Mutating a minibinder against a phosphohistidine phosphatase

The target is a phosphohistidine phosphatase from Planctomycetota, or possibly one domain of it.

Target sequence: MPQHSIELLLLRHAKSSWADEGMADHDRPLNARGIAAASRMGRLCRELDRVPDRILTSDACRTRETVAGLTETSGFEGSTTTTRMLYLASPESILETVRELGGDARRLLVVAHNPGMEGLMSRLASTPIHCPTATLSIFRITEAGTMTWSDWSGEDATHLGTWRPRELPPPAAD

Starting binder, a 65-residue minibinder: MSIEDEFIRDLRKQKRYADREMIELIRIRDSKGYIKNKAVHEALKAMDRYIDALEEILEKFEDYN

The predicted pose of the binder on its target:
């Protein structure tokens, strides 16, 4: 019998601003293009019927603002956890965070940074994935015996797709 | 190959090298004995900014094509 499946949504934060030279990297906000992209990716989650039920985000301003834009347009009603474990995290640290904090979420969204995010997407897809800002990849976890995120080894995921804001049509009016 | 194409190719090469250095810096930060090293954390932040700048330049060339 196939196991029930859980889904992992991986998102690189949207485009940030360099305009404030006195601001630390951790505090850099999204620029206008990034705000629009975060909003568009939230609508995409709704369009795909893939609204997450839990979000894990790094504590950087740009990831938190990406989450804010996405949640505003996606219809997200779950929990969001902010953690420094995801700040400039490696693929291994992203996986560790997923295992520690993903809990029983059926559709878990992780918002973090490159190059770790690009590396993890490529690893799970078993092919290089180009991951500019606001790139979303969705994976179904097919590993036998995985009931919650703490049970997942980080192997045996099925790549369902990758979407980038520049490749999307404008959202429909209304 | 045009001069413009050579320039873009070289920028992509610089970006690939920067990504590899970033991966190594992350590995160093995460290694035993370096997890709280201030200089490594500052280098990571500076490298992230540099990579963002390279991506911005590459995107501008792609937007005009």
């Amino acid at each position: 019998m196939p196991q029930h499946s859980i889904e992992l949504l991986l998102l690189r934060h949207a485009k940030s601003s360099w305009a404030d030279e006195g601001m630390a990297d951790h505090d850099r906000p999204l620029n206008a293009r990034g705000i629009a992209a975060a909003s568009r990716m939230g609508r995409l989650c709704r369009e795909l019927d893939r609204v997450p039920d839990r979000i894990l985000t790094s504590d950087a301003c740009r990831t938190r603002e990406t989450v804010a834009g996405l949640t505003e347009t996606s219809g997200f009603e779950g929990s969001t956890t902010t953690t420094r474990m995801l700040y400039l995290a490696s693929p291994e640290s992203i996986l560790e965070t997923v295992r520690e904090l993903g809990g029983d979420a059926r559709r878990l969204l992780v918002v973090a940074h490159n190059p770790g995010m690009e590396g993890l997407m490529s690893r799970l897809a078993s092919t290089p994935i180009h991951c500019p800002t606001a790139t979303l990849s969705i994976f179904r976890i097919t590993e036998a015996g995985t009931m919650t995120w703490s049970d997942w080894s980080g192997e045996d995921a099925t790549h369902l797709g990758t979407w980038r804001p520049r490749e999307l049509p404008p959202p429909a009016a209304d | 190959m045009s001069i413009e194409d050579e320039f873009i190719r070289d920028l992509r090469k610089q970006k690939r090298y920067a990504d590899r250095e970033m991966i190594e810096l992350i590995r160093i930060r995460d290694s035993k004995g370096y997890i709280k090293n201030k200089a490594v954390h500052e280098a990571l932040k500076a490298m992230d900014r540099y990579i963002d700048a390279l991506e911005e330049i590459l995107e501008k060339f792609e937007d005009y094509n």

Every structure and binding effect described here is computed, not measured.

The first design puts tryptophan in place of Asp52 and methionine in place of Glu56, both on the binder's second helix. Predicted binding is diminished. Asp52 forms salt bridges with the target's Arg12 and Arg28, and Glu56 forms one with its Lys15. The tryptophan lies against target Trp18 and hydrogen bonds to the backbone of Ser16, while the methionine only grazes Lys15. These contacts seem a poor trade for charge pairing on such a basic surface, and the starting binder is kept.

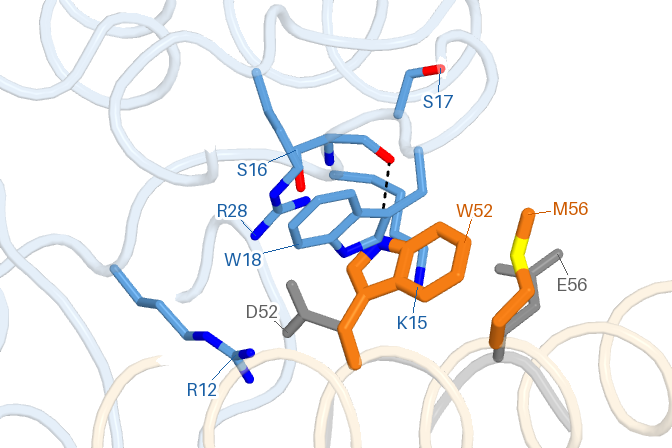
Tryptophan in place of Asp52 and methionine in place of Glu56 near target Arg12, Lys15, Trp18 and Arg28, with old side chains gray, new ones orange and target residues blue. Each close-up shows one of several predicted models, with close polar atoms joined by dashes; the text follows the consensus of the predictions, so the two can differ.

With tryptophan in place of Ile35, in the loop between the helices, the binder likely ranks above the starting design. Neither side chain touches the target consistently, so direct contacts don't explain the gain. The interface shifts elsewhere: binder Leu44 and Lys45 now meet target Leu88 and Trp18 respectively, while binder Met22 and Asp48 leave Leu88. The effect may be indirect. This becomes the best design so far, and Trp35 is carried forward.

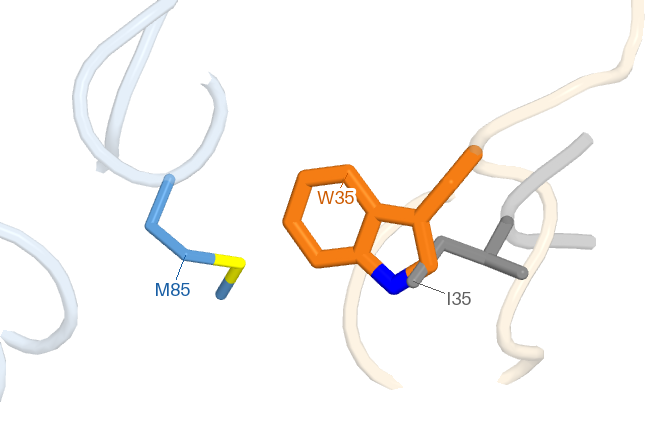
Tryptophan in place of Ile35 near target Met85, with the old binder laid onto the new pose.

Next come phenylalanine in place of Arg49 and glutamine in place of Glu59, on the second helix. Computed binding strength seems level with the best design so far. The old residues form salt bridges with the target's Glu21 and Arg166, respectively. Both bridges go, but Phe49 still rests on target Trp18 and Gln59 still lies along Arg166, which suggests that packing matters more than charge here. Neither mutation is kept.

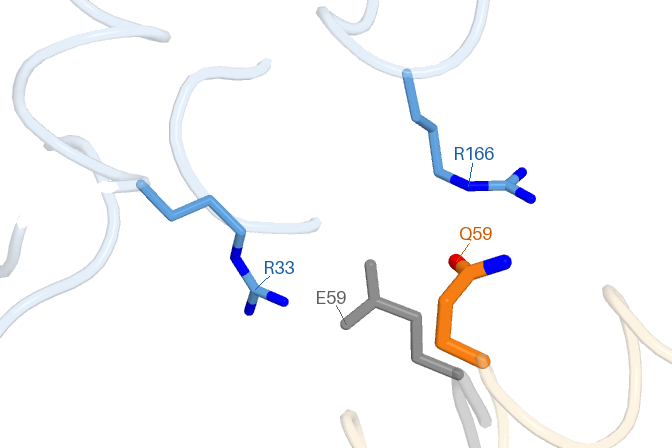
Glutamine in place of Glu59, with target Arg33 and Arg166.

On the first helix, phenylalanine in place of Asp19 is paired with methionine in place of Ile23. Predicted affinity goes up. Asp19 touches the target's Pro115 but sits close to the like charge of Glu118. Phenylalanine removes that charge and fits against Asn114, Pro115 and Glu118. Met23 keeps isoleucine's contact with Pro115 and also reaches target Pro91 and Gly116. Relieving repulsion and covering a proline-rich patch could both help. This is now the best design so far, and both mutations stay.

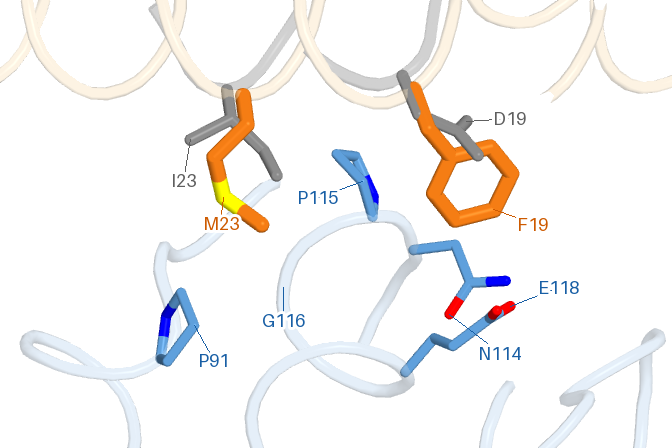
Phenylalanine in place of Asp19 and methionine in place of Ile23, with target Pro91, Asn114, Pro115, Gly116 and Glu118.

Another first-helix design has leucine in place of Met23 and glutamine in place of Asp30. Modelled binding is essentially unaffected. Leucine covers the target's Pro91 and Pro115 much as methionine does, trading Gly116 for Ser90. Asp30 only brushes target Ser90 and Ser93, whereas glutamine hydrogen bonds to Ser93. An exposed hydrogen bond competes with water and often adds little, which may be the case here. The design is set aside.

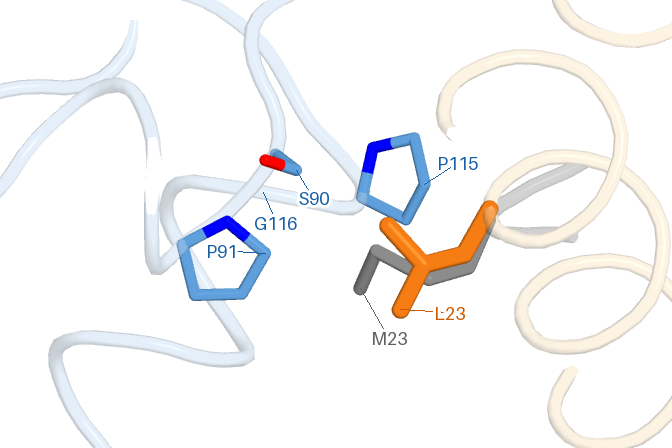
Leucine in place of Met23, with target Ser90, Pro91, Pro115 and Gly116.

With serine in place of Asp30 and alanine in place of Glu59, the binder is predicted to rank far below the best design so far. It can no longer be placed on the target with confidence, so there are no new contacts to read. In the best design so far, Glu59 pairs with target Arg33 and Arg166 and lies along the latter. Glutamine is tolerated at both binder positions, so the trouble may be alanine's short reach, serine's weaker preference for a helix, or both. Neither is adopted.

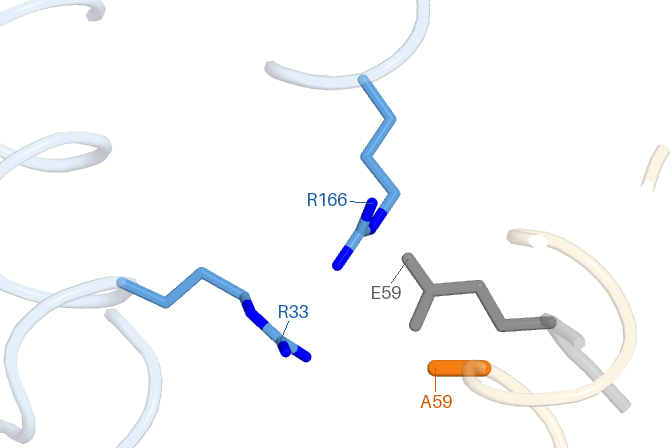
Alanine in place of Glu59, with target Arg33 and Arg166.

The next design has glycine in place of Asp30 and, on the second helix, arginine in place of Lys45. Its computed binding strength is far lower than that of the best design so far. Lys45 lies against the target's Trp18 and Asp25 and hydrogen bonds to the backbone of its Glu21 and Met23. Arginine keeps most of this, but loses the Glu21 bond and brings its charge near target Arg28. Gly30 stays clear of the target and may loosen the first helix. Either could be responsible, and both are dropped.

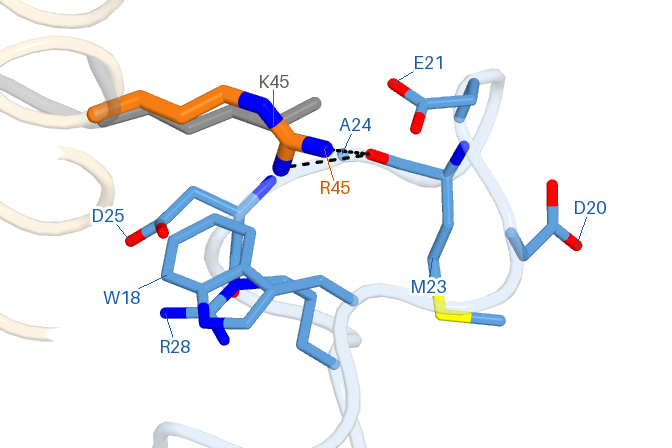
Arginine in place of Lys45, with target Trp18, Glu21, Met23, Asp25 and Arg28.

With glutamate in place of Met23 and isoleucine in place of Lys45, predicted affinity stays about the same. Glu23 retains only the contact with target Pro115. Ile45 cannot make lysine's hydrogen bonds, yet still sits against target Trp18 and Asp25. Lysine's hydrocarbon stem may therefore be the useful part, with isoleucine an adequate stand-in. The best design so far is unchanged.

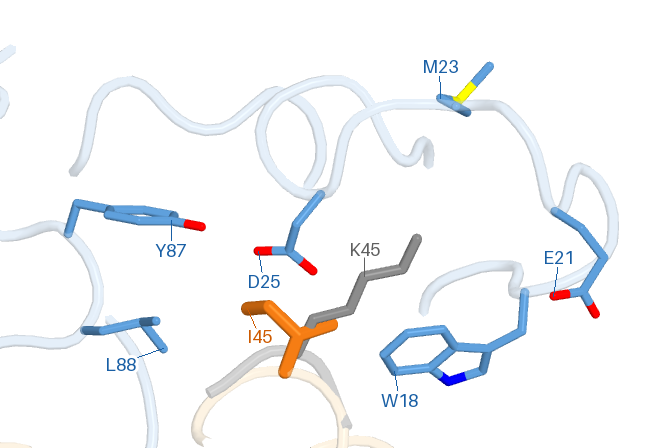
Isoleucine in place of Lys45, with target Trp18, Glu21, Met23 and Asp25.

Glutamine in place of Met23 is then examined alone. Predicted binding is little affected. Glutamine stays on the target's Pro115 and gives up Pro91 and Gly116. Since methionine's wider reach appears dispensable, Phe19 is the likelier source of the earlier gain, although it is never tested by itself. The binder keeps Met23.

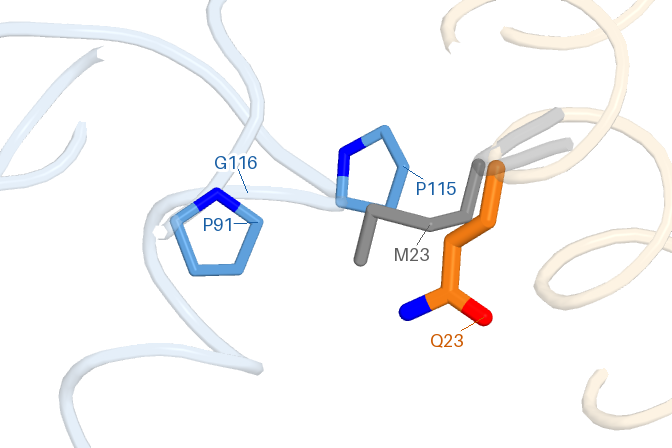
Glutamine in place of Met23, with target Pro91, Pro115 and Gly116.

When glutamine in place of Met23 is joined by phenylalanine in place of Arg29, also on the first helix, the binder likely ranks far below the best design so far. Arg29 lies against target Leu88 and hydrogen bonds to the backbone of Tyr87 and Leu88. Phenylalanine has no side-chain donors and finds no lasting contact. The binder adopts a different pose, with Gln23 now bonding to target Glu118 and Ser122. Because Gln23 alone is tolerated, the loss points to Arg29, which probably holds the helix in register. The design is discarded.

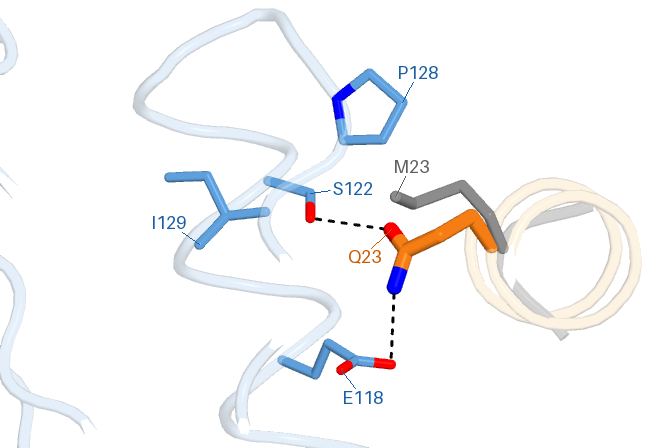
Glutamine in place of Met23 near target Glu118 and Ser122, with the old binder laid onto the new pose.

For tryptophan in place of Glu59, modelled binding strength seems on a par with the best design so far. The salt bridges to the target's Arg33 and Arg166 disappear, but the tryptophan rests against Arg166. Aromatic rings are good partners for arginine, and this contact may make up for the missing charge. With no clear gain, Glu59 stays.

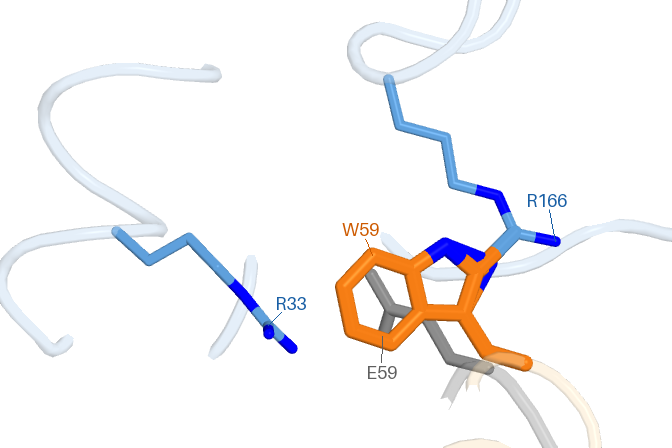
Tryptophan in place of Glu59, with target Arg33 and Arg166.

With serine in place of Leu44 and valine in place of Glu59, both on the second helix, predicted affinity falls sharply. Leu44 makes a hydrophobic contact with the target's Leu88, which the small, polar serine hardly reaches. Valine loses the salt bridges but still touches target Arg166, as the tolerated glutamine and tryptophan do. That makes Ser44 the stronger suspect, though valine's short, branched side chain could contribute. Neither is retained.

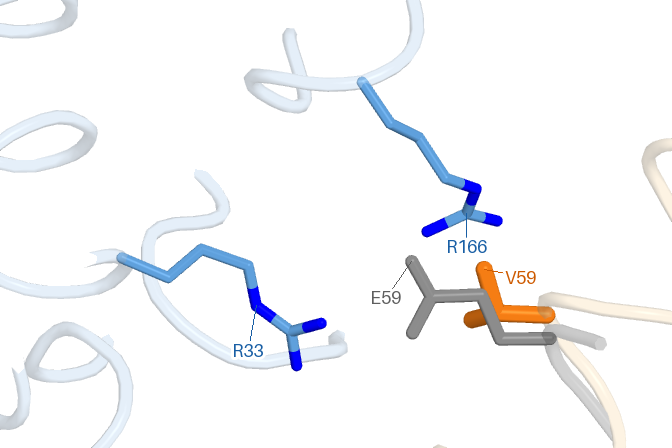
Valine in place of Glu59, with target Arg33 and Arg166.

Glutamate in place of Leu44 is examined on its own. Computed binding is greatly diminished. Glutamate still reaches target Leu88, but it brings a charge to a greasy side chain, probably at the cost of shedding water. On the binder's other helix, Ile26 also loses Leu88, and Arg29 loses its bond to the target's Tyr87. Position 44 appears to need a hydrophobic residue, and leucine remains.

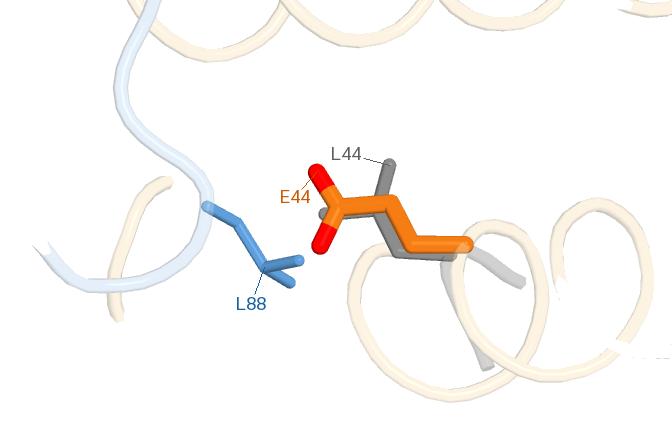
Glutamate in place of Leu44, with target Leu88.

With lysine in place of Arg27 on the first helix and phenylalanine in place of His41 on the second, the binder likely ranks below the best design so far. Arg27 forms a salt bridge with target Glu92, though it also sits near Arg123, while lysine engages neither. Phe41 rests on target Tyr87 just as histidine does, and binder Ile26 slips off Leu88. The lost bridge is a plausible cause, but the mutations can't be separated, and both are left behind.

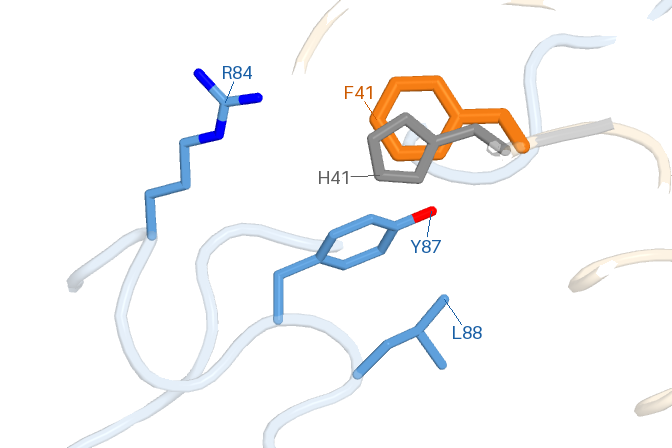
Phenylalanine in place of His41, with target Arg84, Tyr87 and Leu88.

The next design carries leucine in place of Lys15 on the first helix and isoleucine in place of Glu55 on the second. Its predicted binding strength is lower than that of the best design so far. The binder's Lys15 only skims target His130, whereas Glu55 forms a salt bridge with Arg12. Neither replacement holds a contact, and binder Asp52 also loses its bridge to the target's own Lys15. The weakened charge pairing probably accounts for the decline, and the design is not kept.

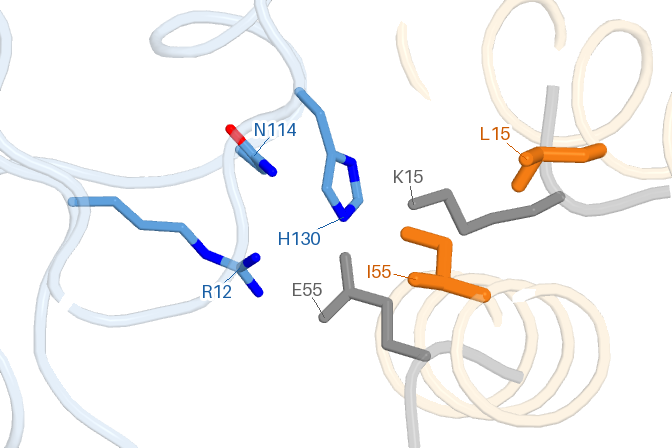
Isoleucine in place of Glu55 and leucine in place of Lys15, with target Arg12, Asn114 and His130.

With lysine in place of Ile26 and proline in place of Asp52, predicted affinity drops steeply. No reliable binding pose emerges. Ile26, on the first helix, nestles among the target's Leu88, Ser90 and Pro115, a largely nonpolar spot that should suit lysine badly. Asp52 pairs with target Lys15 and hydrogen bonds to Trp18. Proline can do neither and tends to kink a helix. Either mutation might be enough, and both are rejected.

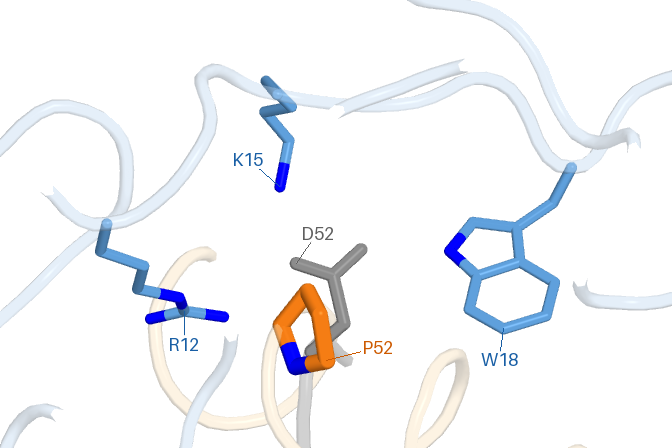
Proline in place of Asp52 near target Arg12, Lys15 and Trp18, with the variant laid onto the earlier design's pose.

Serine in place of Lys45 is examined next. Modelled binding is weakened. Serine touches the target's Asp25 and hydrogen bonds to it, but no longer reaches Trp18 or the backbone of Glu21 and Met23. The isoleucine design also lacks those backbone bonds, yet keeps Trp18 and holds level, so losing the tryptophan contact is the likelier cost. Lys45 stays.

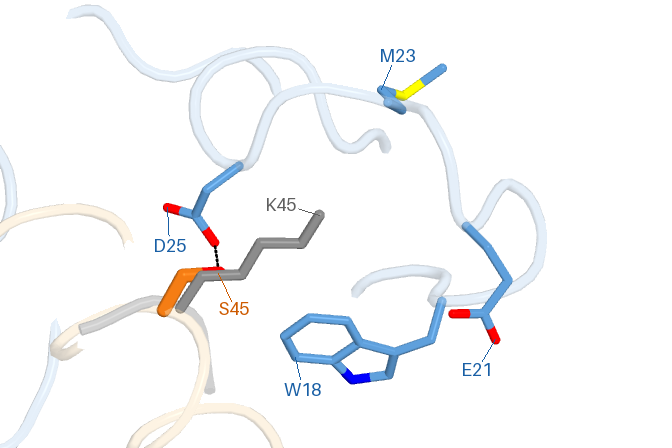
Serine in place of Lys45, with target Trp18, Glu21, Met23 and Asp25.

With threonine in place of Asp48 and leucine in place of Tyr64, both on the second helix, the binder likely ranks above the best design so far. Asp48 touches target Trp18 and pairs with Arg28, but it also sits near the negative Asp25. Threonine keeps the Trp18 contact and sheds both attraction and repulsion. Elsewhere, binder Met22 returns to target Leu88, Trp35 meets Arg84, and Asp52 switches from Lys15 to Arg12. Position 64 has no regular contact before or after, so removing the charge near Asp25 is the more evident explanation, though an indirect role for Leu64 remains possible. Both mutations join the best design so far.

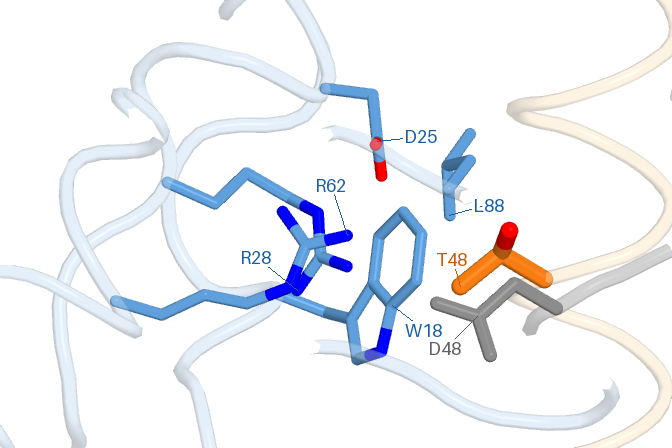
Threonine in place of Asp48, with target Trp18, Asp25, Arg28, Arg62 and Leu88.

On that same helix, glutamine in place of Glu55 is combined with lysine in place of Glu62. Computed binding strength comes out lower than for the best design so far. Gln55 gives up the salt bridge to target Arg12 and only brushes His130. Glu62 has a faint contact with target Arg166, which lysine loses. Binder Glu56 gains a bridge to target Lys15, but Glu59 loses its bridge to Arg33. Making this stretch less acidic probably works against the basic surface opposite, and neither mutation is kept.

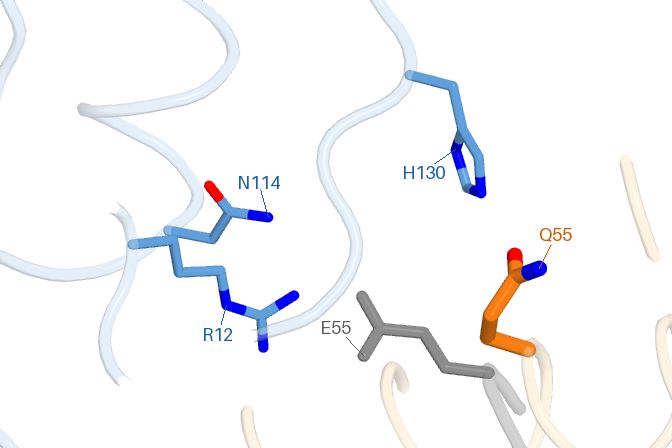
Glutamine in place of Glu55, with target Arg12, Asn114 and His130.

The best design overall therefore carries Phe19, Met23, Trp35, Thr48 and Leu64. It is predicted to bind far better than the starting binder, with a confidently modelled interface.

Final sequence: MSIEDEFIRDLRKQKRYAFREMMELIRIRDSKGYWKNKAVHEALKAMTRYIDALEEILEKFEDLN

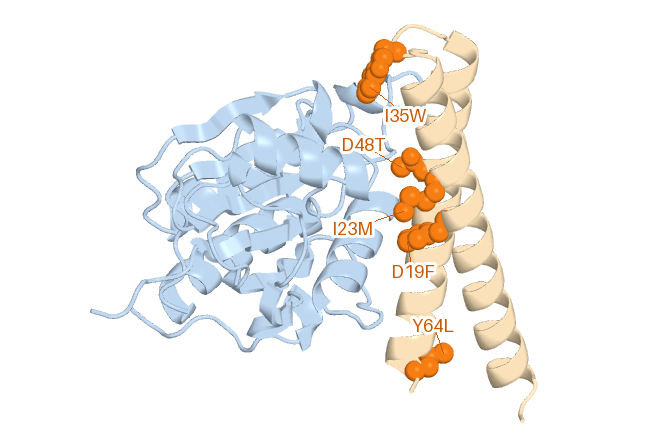
The whole final complex, with the target pale blue, the binder pale orange and the side chains that differ from the start as orange spheres.

The predictions favor a hydrophobic center over the target's Leu88 and Pro115, supplied by binder Phe19, Met22, Ile26 and Leu44, with Arg29 hydrogen bonding to the backbone of target Tyr87 and Leu88. Position 23 accepts varied side chains, and tryptophan is favored at 35, perhaps indirectly. Against target Trp18, they favor enough hydrocarbon at 45 to reach the ring, as lysine or isoleucine provides, and a neutral threonine at 48. Acidic residues at 52 and 55 suit target Arg12, while 59 can meet Arg166 with glutamate, glutamine or tryptophan.

The predictions argue against polar or charged residues at 44, losing Arg29, shrinking Lys45 to serine, and stripping the acids that face Arg12. On evidence from paired mutations, they also disfavor negative charge beside the target's Glu118 or Asp25, lysine at 26, very small residues at 30 or 59, and glycine or proline within the helices.